Designing an antibody Fv against an Acinetobacter nuclear transport factor 2 family protein

Target sequence, possibly a single domain of the protein: MQIKEIAQTFSLGQFSSVFQYFAEDIEWHIIGEQHIKGKENIITQCNLIQSHFNATPHQFTIHAQHQSLNTVIIQGTAEFYHANTNTIIQACDLYTFDHSNKLIRIESYCITS

Starting Fv: VH: DVQLQESGPSLVKPSQTLSLTCSVTGDSITSNYWSWIRKFPGNRLEYMGYVLLHDMTGYNPSLKSRISITRDTSKNQYYLDLNSVTTEDTATYYCANVLGDYWGQGTLVTVSA VL: DIVLTQSPATLSVTPGNSVSLSCRASQSVDDKLHWYQQKSHESPRLLIKYASTLQSGIPSRFSGSGSGTDFTLSINSVETEDFGMYFCQQVKNAISTFGGGTKLEIK

Backbone model:
């Protein structure tokens, strides 16, 4: 995969497809929530979140993507469907890659509307 | 050292709402994902539901529209609300993190007229 | 729902002997199975995560094995502090399920 495809795949919640591209010292900054360090810790986190996605009707939509050298930015919306209400999250995800195209940093800016 | 403590009423009347609080100390509530689990008389454990980052929730289908799990990051607490209780909701209620390595000591709630 | 069946329901053992507890899933849960100990009037204590990984602080006489549908918790040289209830939990689904438990008691 190219780095733009890796970023897009992660932002669409298809986490396991891109684990092979993680650097061992990868960091995930979930702004306002937590900061996760290391590939194994991030995979554990991804698996927990994936279980939620698999159990919850949802739709993820990418509105824009930008690339400058080894940085990719994905703007999108996550919708989760509940019996009486929908939850909408507006997201801007920043992906930083090294010279070997390994993912070294994810920054997730999420606003619930 | 992360510690969890349940608090709330020990006796609730049928048709009322059972409301419990889990107070978390030793770490920020955003550093983990949180669940409620109950143990019925006769030693049967039931996983009730969870709250994740960005207030995403999942609930046991057996509890559907009766259950709500919320968190308040400013108080470092998360909550269980269980509506329309019956005597079959008599159980020991535990707060725990989703990974299962932190548990409160449990609180017995009796539903009786 | 994924049903977990634990056997035997009660297991009597003389301290110093070894035992194995079974947990069988109605469908594959891969390696996504945890084991807990619960003594009277205590909360559950995580022993084994993901079928075989020993939780930090748990004595090495505890071990877990299996994958798919058939899982085993082994206690080598049972000590008096080990008596109590043992539960398995599948964590493949976001809403997990527990086994009915095995009571480990003194013979």
């Amino acid at each position: 995969m190219q780095i733009k495809e890796i970023a897009q795949t992660f932002s669409l919640g298809q986490f396991s497809s891109v684990f092979q591209y993680f650097a061992e010292d990868i960091e995930w900054h979930i702004i306002g929530e937590q900061h996760i360090k290391g590939k194994e810790n991030i995979i554990t986190q991804c698996n927990l979140i994936q279980s939620h996605f698999n159990a919850t009707p949802h739709q993820f939509t990418i509105h824009a993507q930008h690339q400058s050298l080894n940085t990719v930015i994905i703007q999108g919306t996550a919708e989760f469907y509940h019996a009486n209400t929908n939850t909408i999250i507006q997201a801007c995800d920043l992906y930083t890659f090294d010279h070997s195209n390994k993912l070294i940093r994810i920054e997730s800016y999420c606003i619930t509307s | 050292d992360v510690q969890l403590q349940e608090s709330g009423p020990s006796l609730v009347k049928p048709s009322q709402t059972l409301s419990l609080t889990c107070s978390v100390t030793g770490d920020s509530i955003t550093s983990n994902y949180w669940s409620w689990i109950r143990k019925f008389p006769g030693n049967r454990l039931e996983y009730m539901g969870y709250v994740l980052l960005h207030d995403m929730t999942g609930y046991n289908p057996s509890l559907k529209s009766r259950i709500s799990i919320t968190r308040d990051t400013s108080k470092n607490q998360y909550y269980l609300d269980l509506n329309s209780v019956t005597t079959e909701d008599t159980a020991t209620y535990y707060c725990a993190n989703v990974l299962g390595d932190y548990w409160g000591q449990g609180t017995l709630v009796t539903v009786s007229a | 729902d994924i049903v977990l069946t634990q056997s035997p329901a009660t297991l009597s053992v003389t301290p110093g002997n070894s035992v194995s507890l079974s947990c069988r899933a109605s469908q594959s849960v891969d390696d996504k199975l945890h084991w807990y100990q619960q003594k009277s009037h205590e909360s559950p204590r995580l022993l084994i995560k993901y079928a075989s990984t020993l939780q930090s602080g748990i004595p090495s006489r505890f071990s877990g094995s299996g994958s798919g549908t058939d899982f085993t918790l082994s206690i080598n040289s049972v000590e008096t502090e080990d008596f109590g209830m043992y539960f398995c939990q599948q964590v493949k689904n976001a809403i997990s399920t527990f086994g009915g438990g095995t009571k480990l008691e003194i013979k």

The Fv sits against a target helix carrying Q45, L48, I49, S51 and H52, and against neighbouring strand residues including E33, F80 and C110. The prefixes H: and L: mark the antibody's heavy and light chains, each numbered sequentially. Unprefixed residues belong to the target, so H52 is a target histidine.

Initially, H:Y33 and H:L99 lie against L48, while H:Y50, H:L52 and H:M56 gather around H52. H:T30 and H:H54 hydrogen-bond with E33, and the framework residue H:R71 forms a salt bridge to it. L:A94 rests on S51.

All structures here, and all verdicts on whether binding rises, falls or holds, come from computation rather than measurement. Each candidate is built on and compared with the current lead, at first the starting Fv.

1. H:H54->I is predicted to be harmless. This CDR-H2 residue keeps its backbone hydrogen bond to E33 and its contact with C110, and now also packs against E33. A backbone bond needs no particular side chain, which may explain why the imidazole is dispensable. With no clear gain, the mutation is not kept.

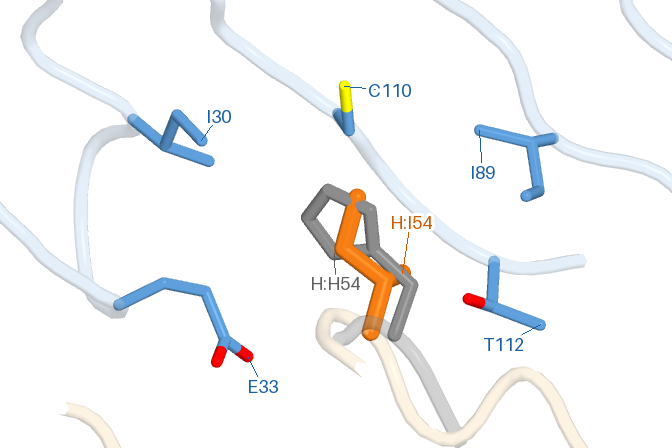
H:H54->I near E33, I89 and C110, with the old side chain gray, the new one orange and target residues blue. Each close-up shows one of several predicted models, with close polar atoms joined by dashes; the text counts only contacts that most of the models share.

2. For H:H54->D, the predicted effect is strongly negative. No reliable binding pose emerges, so the new contacts are unknown. Histidine lay against C110 and beside E33, and a carboxylate there would plausibly be both poorly hydrated and repelled by the glutamate.

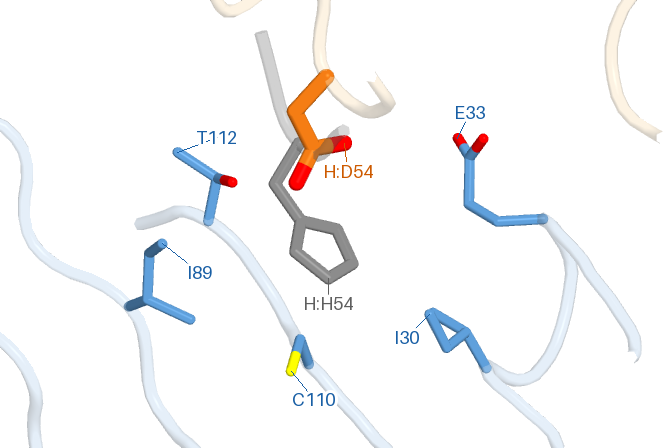
H:H54->D near E33, I89 and C110.

3. The pair H:Y50->G/H:L99->M is predicted to be harmful. Glycine gives up the tyrosine's hydrogen bond and packing with H52, while in CDR-H3 methionine leaves L48 and only grazes T44. L:A94 picks up a contact with H52, apparently too little to compensate. Either mutation, or both, could be responsible.

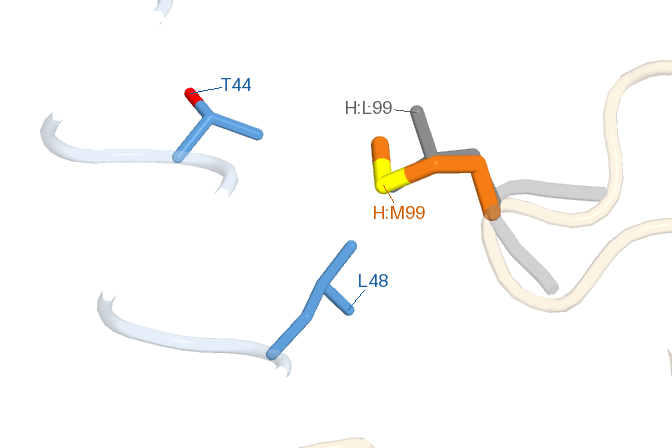
H:L99->M with T44 and L48.

4. H:L53->Y has a negative predicted effect. Tyrosine touches I30, E33 and I49, just as this CDR-H2 leucine does, so the contacts do not explain the result. The larger, rigid ring may simply fit less comfortably.

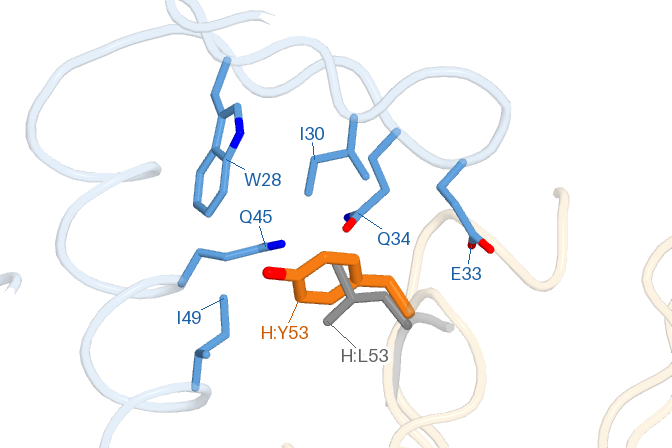
H:L53->Y among W28, I30, E33 and I49.

5. The subtler H:L53->I is also predicted to be harmful. Isoleucine keeps I30 and E33 but no longer reaches I49. Since tyrosine retains that contact and still fares worse, the position probably depends on leucine's overall shape more than on any one contact.

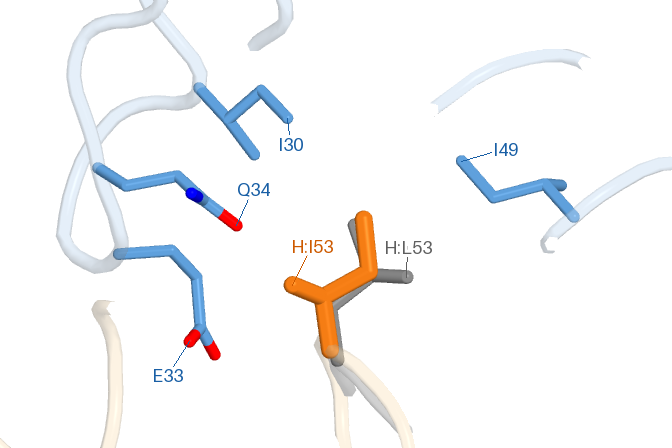
H:L53->I with I30, E33 and I49.

6. Together, L:V29->I/L:Q55->E are predicted to be harmless. These positions, in CDR-L1 and CDR-L2, make no consistent contact with the target before or after mutation, which probably explains the indifference. Neither mutation is carried forward.

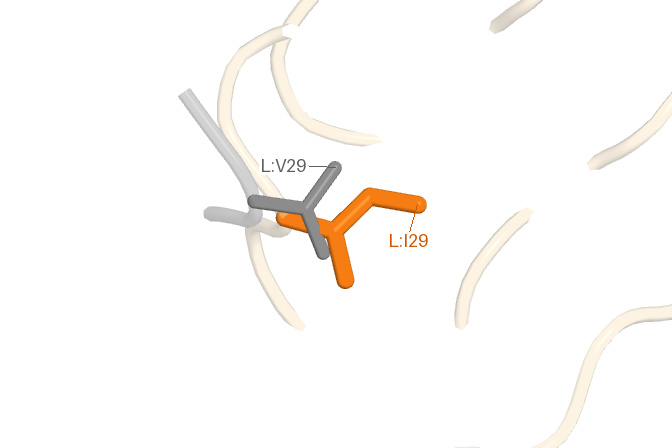
L:V29->I, with no target residue close enough to draw.

7. The predicted effect of H:T57->I is neutral. In CDR-H2, threonine only brushes H52, whereas isoleucine packs against H82 in a target loop. An extra contact need not improve a design, and the current lead keeps threonine.

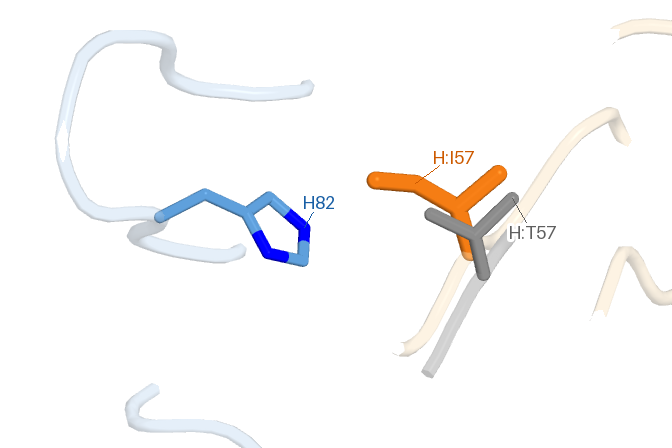
H:T57->I beside H82.

8. L:K92->Y is predicted to be helpful and becomes the current lead. The CDR-L3 lysine scarcely reached S51, but tyrosine packs against N54 and hydrogen-bonds to it through its own backbone. Nearby, L:N93 gains contact with A55, and L:A94 forms a backbone-to-backbone bond with S51. H:S31 gains a backbone bond to Q34, though H:L53 loses I49. Replacing a flexible, charged side chain with a ring seems to settle the whole loop against the helix.

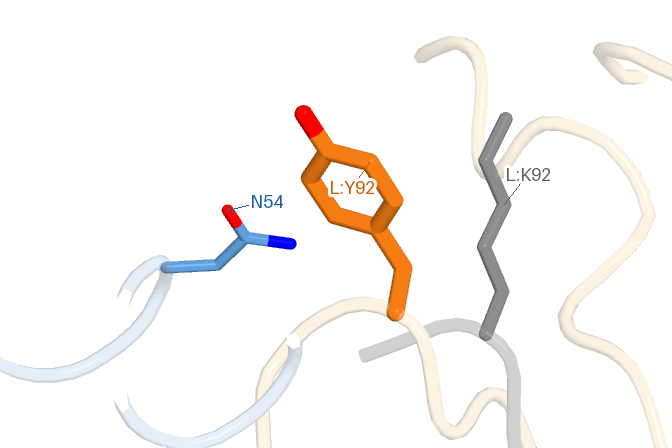
L:K92->Y beside N54.

9. With H:M56->N, the predicted effect is strongly negative. Methionine reaches from CDR-H2 to H52, F80 and I89, while the shorter, polar asparagine keeps only H52. H:L53 regains I49, but L:Y92 lets go of N54 and H:S31 of Q34. The greasy F80 and I89 patch appears to need a long nonpolar partner, which may also steady the wider interface.

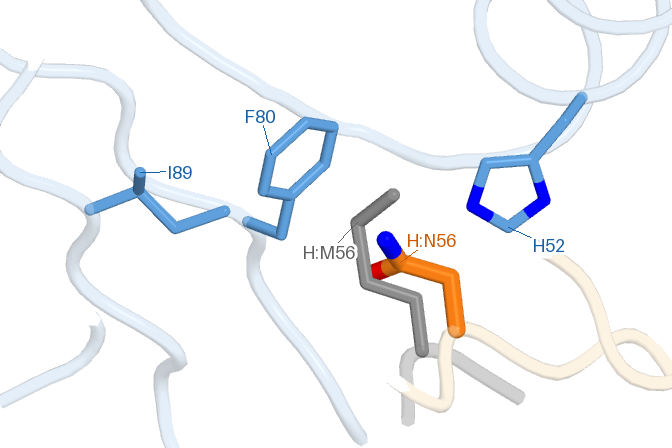
H:M56->N with H52, F80 and I89.

10. H:G58->N/L:K32->D is predicted to be very harmful, and the complex can no longer be modelled with confidence. Beforehand, the CDR-H2 glycine has no lasting target contact and the CDR-L1 lysine packs against N47. Crowding from the new side chain and the charge reversal are both possible causes, and this candidate cannot separate them.

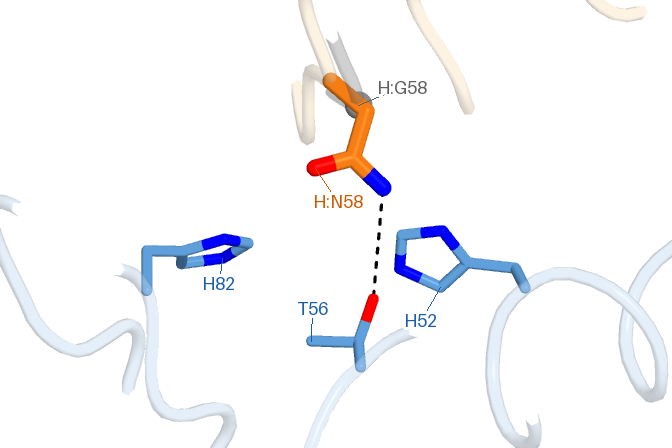
H:G58->N near H52, T56 and H82.

11. H:S31->R is predicted to be harmless. The CDR-H1 serine hydrogen-bonds to Q34 through its backbone, whereas arginine makes only glancing contact. That bond seems to contribute little by itself, but arginine brings no advantage, so serine stays.

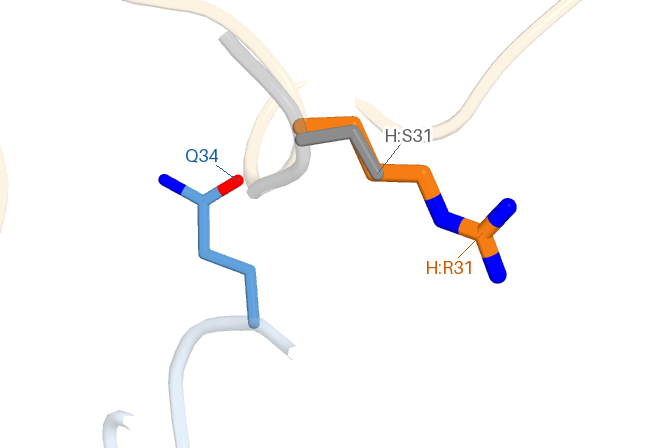
H:S31->R beside Q34.

12. A strongly negative effect is predicted for H:Y50->W. Tryptophan still packs against H52 but loses the tyrosine's hydrogen bond, and the binding pose moves. H:Y33 and H:L53 gain I49 and L:A94 gains H52, while H:M56 loses H52, H:L99 loses T44 and H:S31 loses Q34. The bulkier ring probably cannot be accommodated without displacing its neighbours.

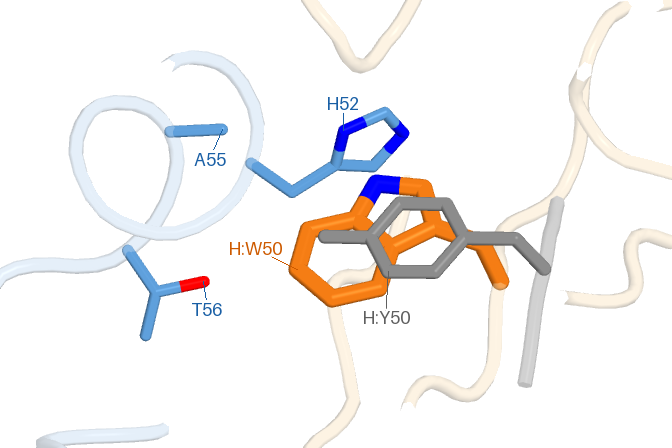
H:Y50->W with H52, A55 and T56.

13. The predicted effect of H:T30->L/H:H54->L is positive, and this pair joins the current lead. H:L30 trades the threonine's hydrogen bond to the E33 backbone for one from its own backbone to Q34, while still packing on E33. H:L54 keeps its backbone bond to E33 and extends its packing from C110 to E33 and I89. H:L53 recovers I49, and H:S31 loses Q34. Better nonpolar coverage of the strands is a reasonable explanation, but neither mutation can be credited alone.

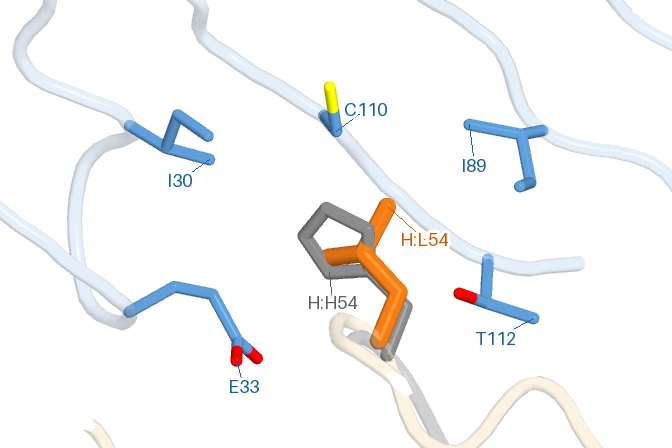
H:H54->L with E33, I89 and C110.

14. H:L30->R is predicted to be harmless. Arginine preserves the E33 packing and the backbone bond to Q34, and adds a hydrogen bond to the G32 backbone, while H:Y33 loses contact with Q34. Its aliphatic stem can presumably stand in for leucine. The current lead is unchanged.

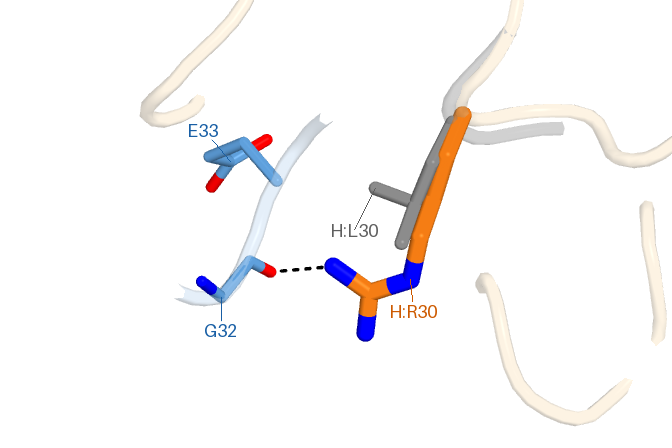
H:L30->R beside G32 and E33.

15. H:L52->F is predicted to be helpful, giving a new current lead. Leucine touches only H52, but phenylalanine spans L48, I49 and H52. H:S31 recovers its bond to Q34, while H:Y33 stops packing against that residue. The broad ring likely covers nonpolar helix surface that leucine left unused.

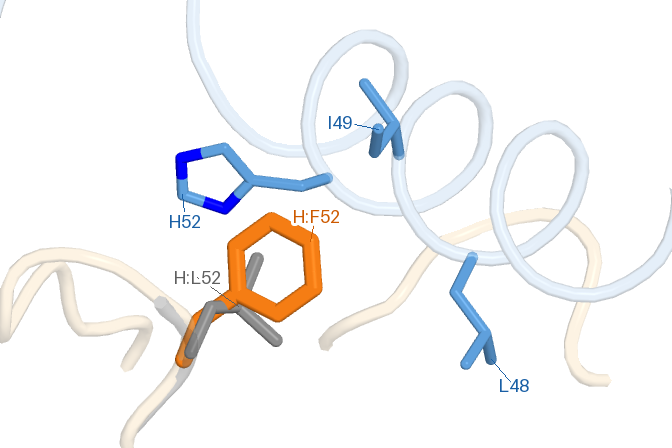
H:L52->F with L48, I49 and H52.

16. For H:L54->E, the predicted effect is severely negative. Leucine's contacts with E33, I89 and C110 give way to a complex with no dependable pose. Both acids tried here behave this way, unlike histidine, isoleucine and leucine, which supports the inference that negative charge is unwelcome beside E33.

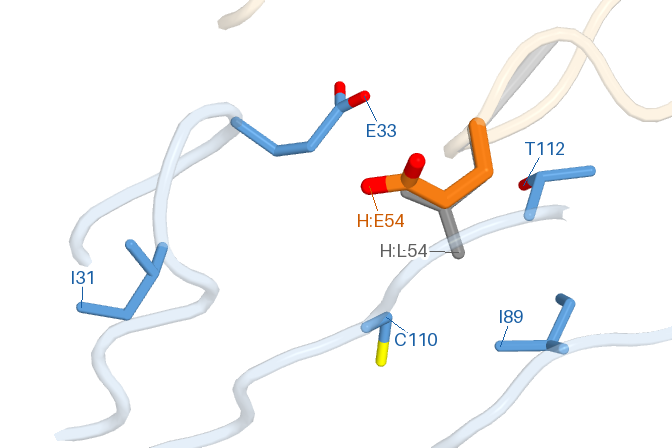
H:L54->E near E33, I89 and C110.

17. H:Y50->H is predicted to be harmful. Histidine retains both the hydrogen bond and the packing with H52, so those contacts alone do not explain the decline. H:Y33, L:Y50 and L:A94 gain contacts, but H:M56 loses H52, L:N93 loses its bond to the N54 backbone and L:I95 leaves A55. Tyrosine's particular size may hold these neighbours in register.

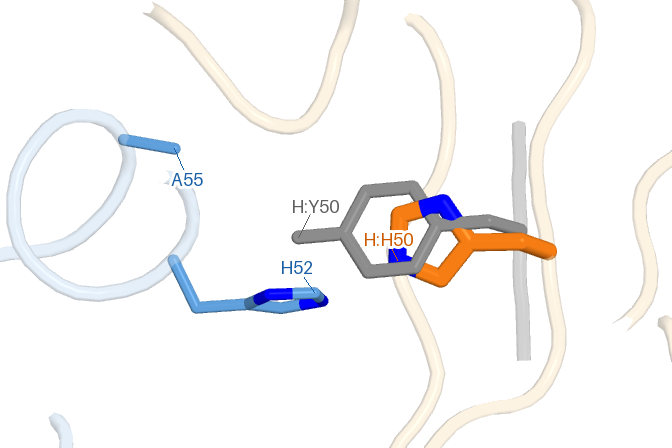
H:Y50->H with H52 and A55.

18. The combination L:K32->S/L:N93->L has a strongly negative predicted effect. The lysine only skimmed N47, but the asparagine bonded to the N54 backbone and packed on A55. Neither replacement holds a contact. H:F52 also loses L48, H:M56 loses H52, and L:Y92 loses its bond to N54. Leucine's lack of a polar side chain is a plausible cause, although the lysine mutation may contribute.

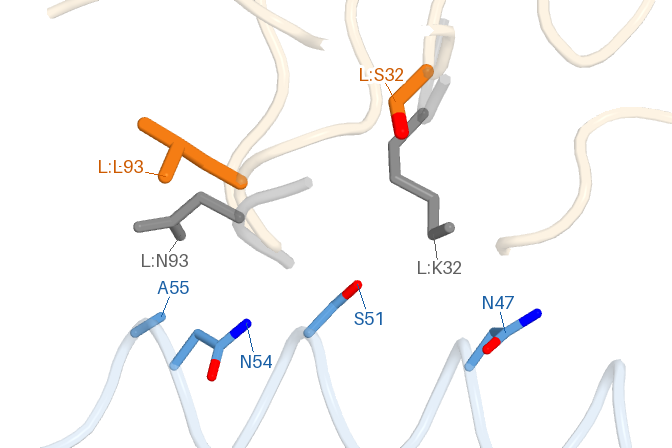
L:K32->S/L:N93->L near N47, S51, N54 and A55.

The best design overall is candidate 15, carrying H:T30->L/H:L52->F/H:H54->L/L:K92->Y. It is predicted to bind far better than the starting Fv, with a confidently modelled interface.

Final Fv: VH: DVQLQESGPSLVKPSQTLSLTCSVTGDSILSNYWSWIRKFPGNRLEYMGYVFLLDMTGYNPSLKSRISITRDTSKNQYYLDLNSVTTEDTATYYCANVLGDYWGQGTLVTVSA VL: DIVLTQSPATLSVTPGNSVSLSCRASQSVDDKLHWYQQKSHESPRLLIKYASTLQSGIPSRFSGSGSGTDFTLSINSVETEDFGMYFCQQVYNAISTFGGGTKLEIK

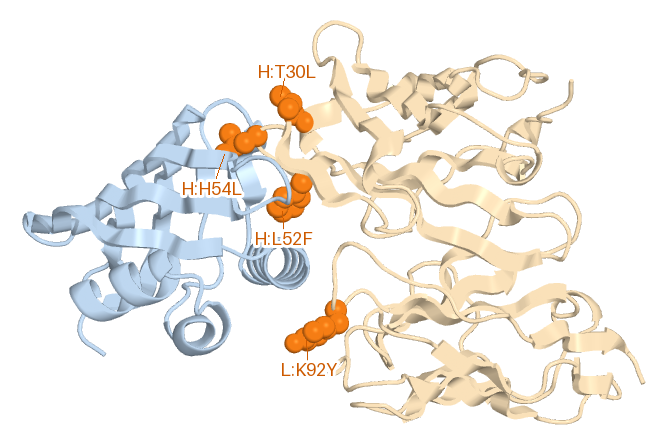
The final complex, with the target pale blue, the binder pale orange and side chains that differ from the start shown as orange spheres.

Along the target helix, the predictions favor aromatic coverage: phenylalanine at H:52 across L48, I49 and H52, tyrosine at H:50 for H52, and tyrosine at L:92 against N54. H:Y33 and H:L99 cover L48, while L:N93 and L:A94 supply hydrogen bonds near the end of the helix, though none of these is varied alone.

On the strands, they favor aliphatic side chains: methionine at H:56 for F80 and I89, leucine at H:53, and leucine at H:54 for I89 and C110, paired with leucine or arginine at H:30. E33 is held by the H:54 backbone and the H:R71 salt bridge. Positions H:31 and H:57 tolerate the replacements tried.

The predictions argue against acids at H:54, a short polar residue at H:56, tryptophan or histidine at H:50, and tyrosine or isoleucine at H:53. Both pairs that replace L:K32 also fare badly, so it is safest left alone. Overall, the models favor closely fitted nonpolar and aromatic side chains, hydrogen bonds at the edges, and no added negative charge near E33.